An arginine, long and positively charged, sits on a strand of large ribosomal subunit protein uL24, at the site where a nanobody is modelled to dock. All structures and binding effects here are computed predictions, and none has been measured.

The target sequence is: MSKLHIKKGDIVFVNAGEDKGKTGRVLQVLVKDNRAIVEGINVVSKHTKPNAKNPQGGIEKKEAPIHLSNLNVVDPKSGKATRIGRKLNEKGALVRYSKKSGEEIK

The starting nanobody is: QVQLQESGGGLVQAGGSLRLSCAASGNISSILIMGWYRQAPGKEREFVAGIDRDRTYYADSVKGRFTISRDNAKNTVYLQMNSLKPEDTAVYYCAAILILSDGFYWGQGTQVTVSS

The predicted pose of the binder on its target:
Amino acid sequence: MSKLHIKKGDIVFVNAGEDKGKTGRVLQVLVKDNRAIVEGINVVSKHTKPNAKNPQGGIEKKEAPIHLSNLNVVDPKSGKATRIGRKLNEKGALVRYSKKSGEEIK
Amino acid sequence: QVQLQESGGGLVQAGGSLRLSCAASGNISSILIMGWYRQAPGKEREFVAGIDRDRTYYADSVKGRFTISRDNAKNTVYLQMNSLKPEDTAVYYCAAILILSDGFYWGQGTQVTVSS
């Protein structure tokens, strides 16, 4: 539940796997797969055959999707990783909040 | 998708009480939060009260007078409105927020008129 609302543009902390301890910006959320592409995270080498964009082909580095369970949103005010929830603010608008601090995350 | 059906509006004297109901149907297992918003003529829609699994929420203008509650067996949320004032006169809208949605689903609204 809390990981389903990680959004493009969030700064996230990798909490497991080979990239544990790293942070990065979410470039894309793959909702159907429960995965995200995170800048600088889970970078793999891919052999690319010749094509219109790369006529010679070769080896390219590319971020592969990482499962959302391996990520936590970094609270931009505190700089700490947290799980997120959703609640109503005082004006009745839907907001994300840090489950650790209770404070709103934009 | 969910459908929301409000009922219980009407005309009441100042100081009186009304109870609004909002019955939800459709994809109700996906509902995260339900609430009540109101809109008086010439004004913007404003928050009144909300309820999720763990919390209730109230606008300052209604705290102590209005109570939101839920009957999970009937998929219905209630707004008990006590000590009504003429300034409570508005169309009251039920709203739902679904787990995967960033938006609100709205009912058709029910008129509450509080005479002085």

Residues are numbered sequentially along each chain, not by an antibody scheme. That arginine is the target's R86. Its strand continues through K87, L88 and N89, turns at E90 and K91, and returns through G92, L94 and Y97. The target's M1 and helical L4 and H5 lie nearby. The binder meets this site with its three CDR loops and framework residues Y37 and F47. Every mutation is in the binder, and each variant is built on and compared with the running best, initially the starting design.

Q: What happens to predicted binding if we go with L32M and F104S?

A: It gets weaker. In CDR1, L32 rests against the target's R86, while F104 in CDR3 grazes G92. With a flexible methionine and a small polar serine, the variant finds no reliable pose. Lost hydrophobic bulk may matter, but the two mutations cannot be separated.

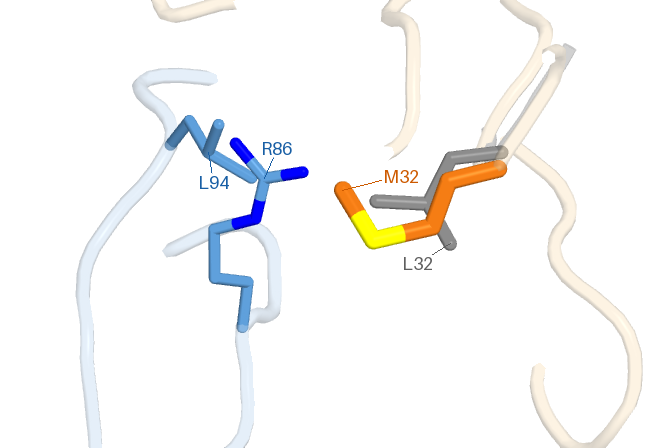
L32M near the target's R86 and L94, with the old side chain gray, the new one orange and target residues blue. These views use one predicted model apiece and draw its polar contacts as dashes; the text goes by what most predictions agree on, which may be fewer bonds.

Q: What do I33S, R55S and F104I do to modelled binding?

A: They weaken it, and the docking becomes uncertain. I33 in CDR1 lies against the target's K87 and L88, and R55 in CDR2 hydrogen-bonds to its Y97. Serines are probably too short for either job, though F104I may contribute too.

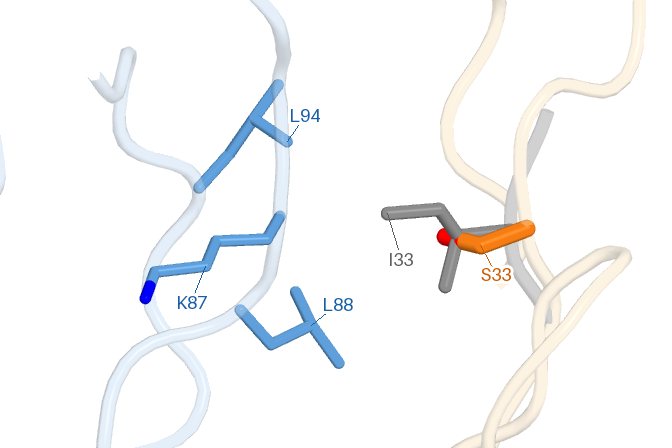
I33S overlaid on the earlier pose, with target K87, L88 and L94.

Q: Does L100R improve predicted binding?

A: No, it makes binding worse. L100 in CDR3 makes a hydrophobic contact with the target's L4, and with arginine there the complex is no longer confidently placed. In this setting, a charged side chain seems a poor substitute.

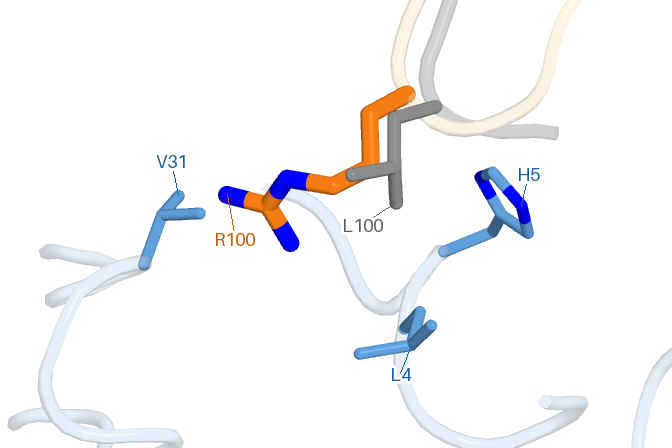
L100R overlaid on the earlier pose, with target L4, H5 and V31.

Q: Do L32D and I97F reduce the binder's computed affinity?

A: No, they leave it about as it is. Despite its negative charge, D32 makes no lasting contact where leucine touched the target's R86. In CDR3, the larger F97 keeps the target's L94 and reaches L88. The binder's I99 gains side-chain contact with R86 but loses its backbone bond there and its touch on M1, while I33 leaves K87. Gains and losses apparently cancel, and the starting design stays.

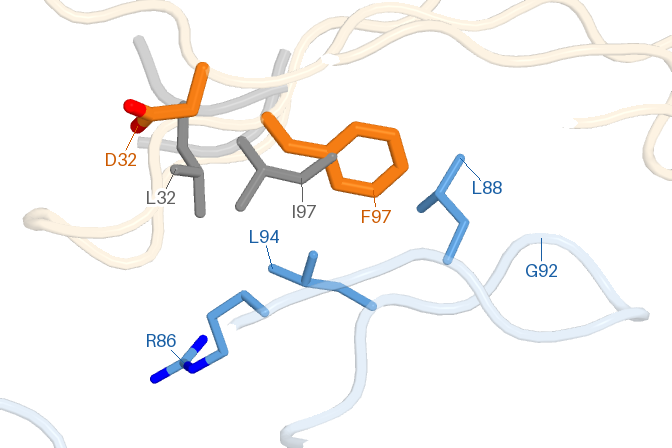
I97F and L32D with target R86, L88, G92 and L94.

Q: Might you tell me whether Y57F with F104V makes a weaker predicted binder?

A: Yes, a weaker one. Y57 in CDR2 leans on the target's K87 and L88. The variant removes its hydroxyl and the ring at 104, and no dependable pose remains to show which loss matters.

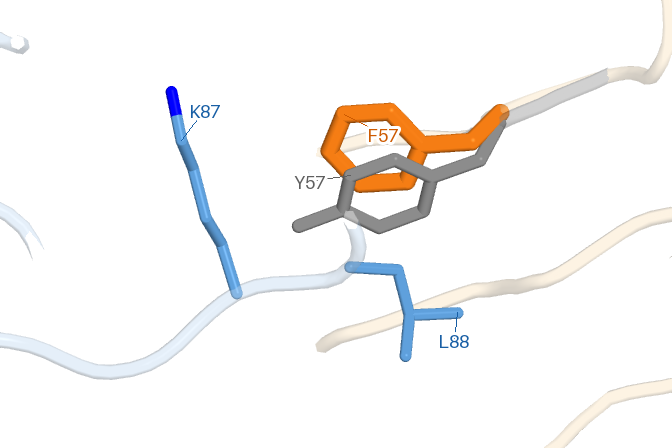
Y57F overlaid on the earlier pose, with target K87 and L88.

Q: Give a verdict on Y57V: tighter, looser or the same in the model?

A: Tighter. Valine gives up the target's K87 and L88 and touches E90 instead. The binder's F47 also shifts from L88 to E90, and its K63 forms a salt bridge with E90, although its D60 brings a like charge close. The smaller side chain may let the target's turn settle against the framework. This variant becomes the running best.

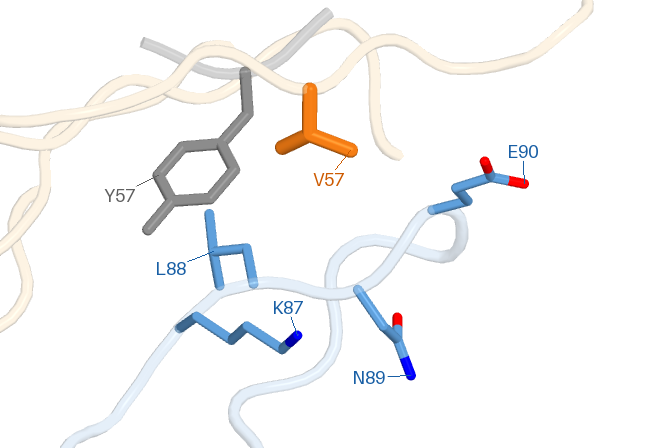
Y57V with target K87, L88, N89 and E90.

Q: What happens to modelled binding with V57Y, I99S and L100R?

A: It gets much weaker, with no trustworthy pose. Tyrosine undoes the previous gain. I99 bonds to the target's R86 through its backbone, and L100 now only brushes M1 and R86, so their contacts say little about what the two CDR3 mutations add.

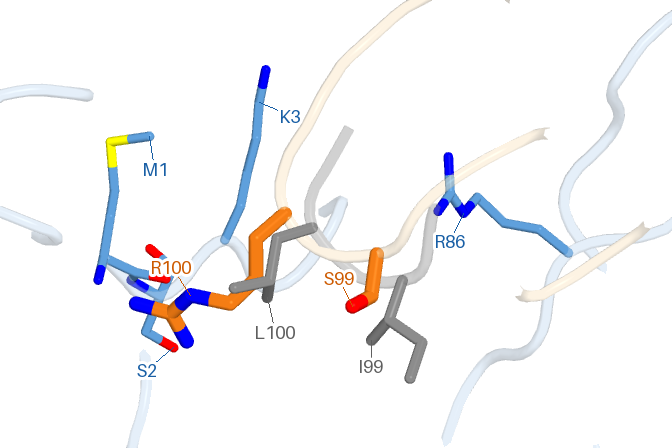
L100R and I99S overlaid on the earlier pose, with target M1, S2, K3 and R86.

Q: What do G50R and R55K do to predicted binding?

A: They weaken it sharply, leaving the pose unresolved. G50 in CDR2 sits just by the target's L88, where arginine may not fit. Lysine keeps the charge of R55, which lies along the target's K87, but loses its flat guanidinium group.

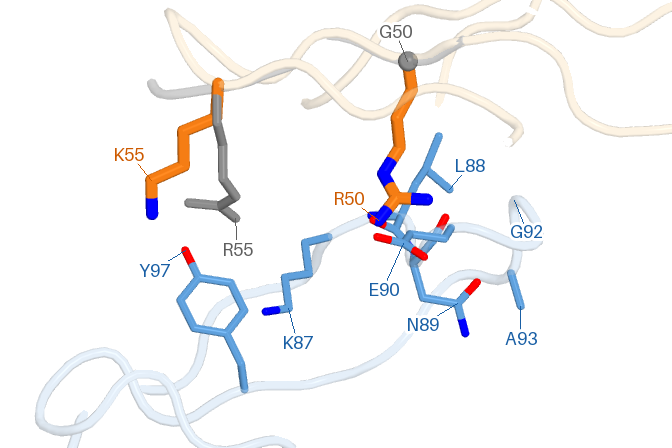
R55K and G50R overlaid on the earlier pose, with target K87 to E90, G92, A93 and Y97.

Q: Do I33L and F104N improve computed binding?

A: No, they make it far worse, and no clear docking emerges. Both I33 and F104 press on the target's L88 in the running best. Leucine alters the shape of one contact and asparagine makes the other polar, plausibly spoiling the cover over L88.

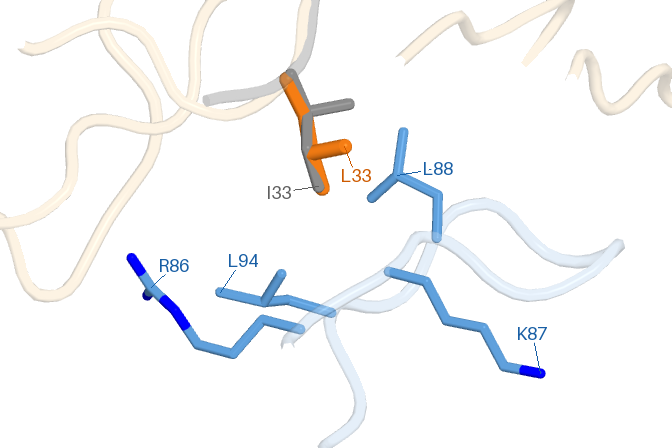
I33L overlaid on the earlier pose, with target R86, K87, L88 and L94.

Q: Do R55I and V57E reduce predicted affinity?

A: Yes, greatly, and the binder's placement is in doubt. Glutamate at 57 would face the target's E90, where like charges could repel. Isoleucine also shortens the side chain that rests on the target's K87.

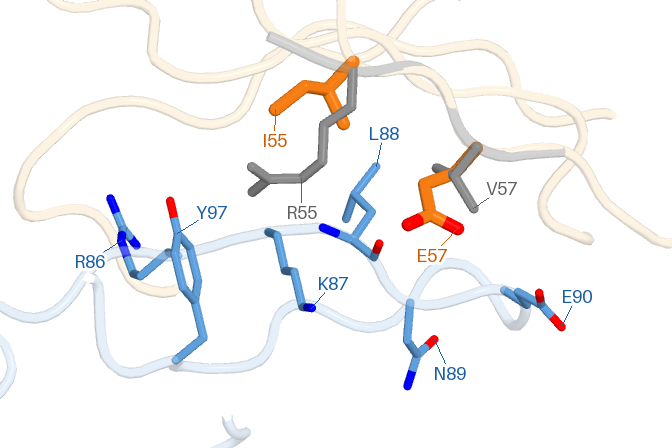
V57E and R55I overlaid on the earlier pose, with target R86 to E90 and Y97.

Q: I was wondering whether I33Y makes this a weaker binder in the model.

A: Yes, much weaker. This mutation alone costs the design a credible pose. Isoleucine fits against the target's K87 and L88, and a large ring with a hydroxyl probably crowds that space.

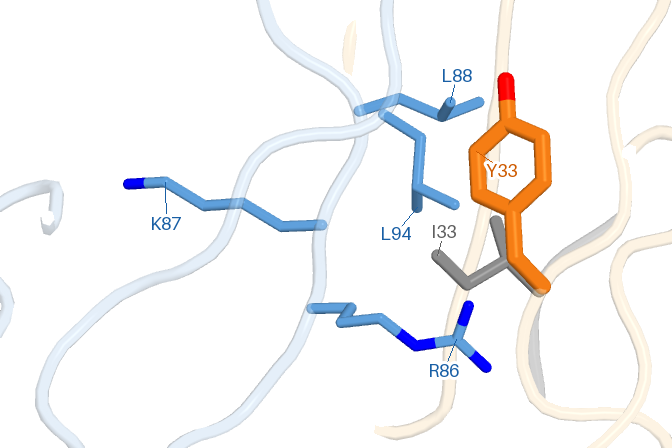
I33Y overlaid on the earlier pose, with target R86, K87, L88 and L94.

Q: Give a verdict on S101G, D102W and F104G: is predicted binding tighter, looser or the same?

A: Far looser, without a settled pose. In CDR3, S101 bonds to the target's R86 through its backbone and D102 forms a salt bridge with it. Tryptophan removes that charge pair, F104G takes a ring off the target's L88, and two glycines may slacken the loop.

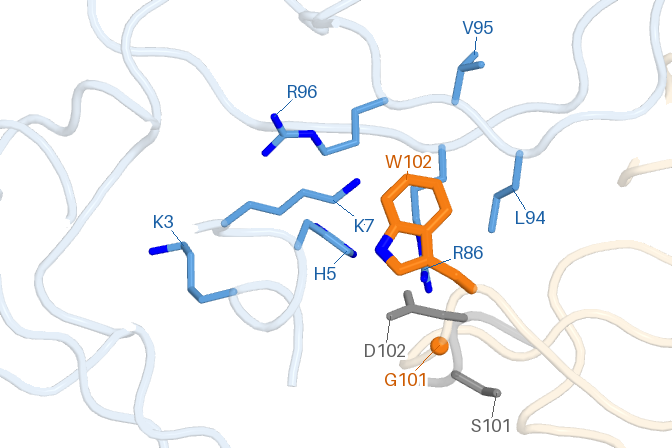
D102W and S101G with target K3, H5, K7, R86 and L94 to R96.

Q: What happens to computed binding if we go with Y58W and I97L?

A: It drops steeply, and the docking is unreliable. Y58 in CDR2 only skims the target's E90, while I97 nestles against L88 and L94. Both mutations are chemically mild, and the contacts do not explain so large a loss.

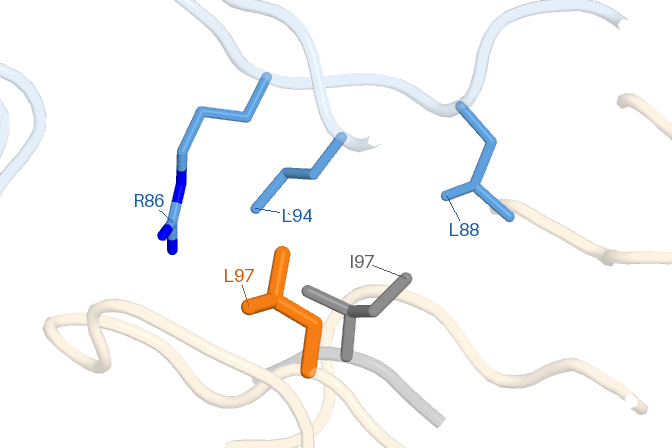
I97L with target R86, L88 and L94.

Q: What do G50I and D102S do to predicted binding?

A: They weaken it severely, leaving no convincing pose. Isoleucine adds bulk beside the target's L88, and serine cannot keep the salt bridge to R86. Either could be responsible.

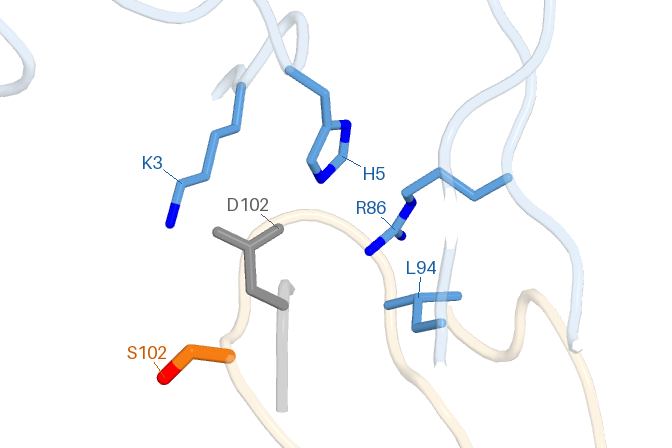
D102S overlaid on the earlier pose, with target K3, H5, R86 and L94.

Q: Do L32T, L98A and F104P improve modelled binding?

A: No, it is far worse, and the pose is uncertain. Threonine offers the target's R86 less surface than L32 does, and proline removes the ring on L88. L98 bonds to R86 through its backbone, which alanine could also do, so the CDR3 mutations may act partly through loop shape.

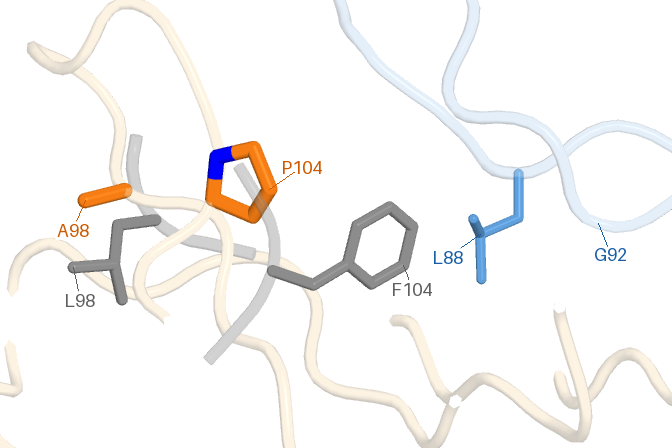
F104P and L98A with target L88 and G92.

Q: Do I99D and G103R reduce predicted affinity?

A: No, they raise it. D99 keeps the backbone bond to the target's R86 and puts a negative charge near it. R103, like the glycine before it, has no persistent target contact. The binder's D102 and F104 now both reach the target's L94, suggesting that CDR3 sits better, though neither mutation can take sole credit. Both carry into the running best.

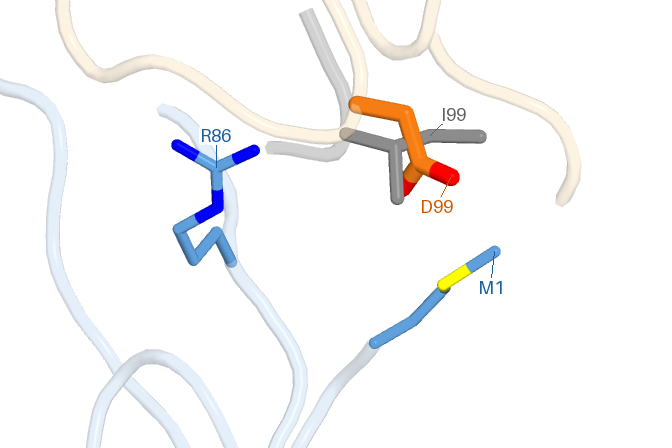
I99D with target M1 and R86.

Q: Could you tell me whether V57Q, L100R and F104W make a weaker predicted binder?

A: Not weaker; stronger, in fact. Uncharged Q57 lies against the target's N89 and E90, where valine touched L88 and E90. R100 trades M1 for L4 and a backbone bond to H5. W104 only lightly touches L88, G92 and L94, where phenylalanine sat firmly on both leucines.

Elsewhere, the binder's D99 gains a salt bridge to R86, R55 bonds to Y97, and F47 returns to L88. The target's E90 loses both the K63 salt bridge and the nearby D60 charge, and L98 loses its bond to R86. Since L100R alone hurt the starting design, its effect may depend on its neighbours. All three mutations join the running best.

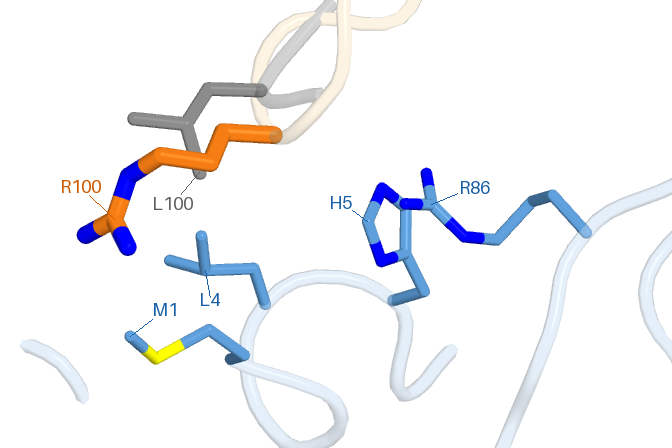
L100R with target M1, L4, H5 and R86.

Q: Give a verdict on W104Y: tighter, looser or the same in the prediction?

A: Much looser. Tyrosine adds hydrogen bonds to the target's backbone at G92 and L94, and the binder's L98, D99 and S101 gain backbone bonds to R86. Yet the D99 salt bridge, the R100 bond to H5 and the F47 contact with L88 all vanish. Tryptophan's bulk may hold CDR3 in an arrangement worth more than those extra bonds.

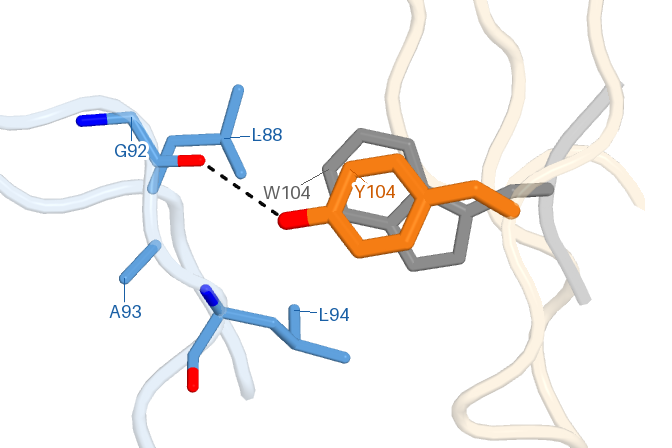
W104Y with target L88, G92, A93 and L94.

Q: What happens to predicted binding with R55L, Y58F and D102I?

A: It gets much weaker. L55 touches the target's K87 and Y97 but loses the hydrogen bond, and F58 skims E90 as tyrosine did. I102 rests on R86 and L94 without aspartate's salt bridge or its bond to H5. The binder's I97 gains L88, but D99 loses its salt bridge and R100 lets go of L4 and H5. Hydrophobic contact appears unable to replace this polar network.

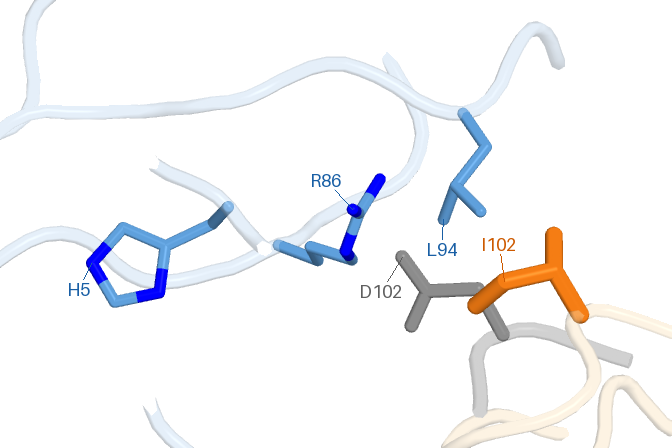
D102I with target H5, R86 and L94.

The overall best design carries Y57Q, I99D, L100R, G103R and F104W. It is predicted to bind far better than the start, with a moderately confident interface.

Its sequence is: QVQLQESGGGLVQAGGSLRLSCAASGNISSILIMGWYRQAPGKEREFVAGIDRDRTQYADSVKGRFTISRDNAKNTVYLQMNSLKPEDTAVYYCAAILDRSDRWYWGQGTQVTVSS

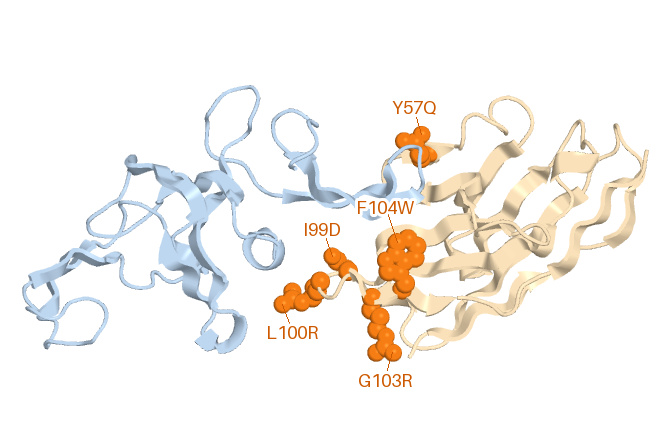
The whole final complex, with the target pale blue, the binder pale orange and side chains that differ from the start as orange spheres.

For this target, the predictions favor aspartates at binder positions 99 and 102 pairing with R86, with L32 alongside and R100 reaching L4 and H5 in that setting. They favor compact hydrophobes on the strands, I33 against K87 and L88 and I97 against L94, and tryptophan over tyrosine at 104. The target's E90 to G92 turn is held by framework Y37 and F47 and a modest, uncharged side chain at 57, while R55 bonds to the target's Y97.

The predictions argue against tyrosine at 33 or 57. Less certainly, because these mutations came in groups, they also disfavor bulk at 50, an acid at 57, small residues at 104, and giving up R55 or D102.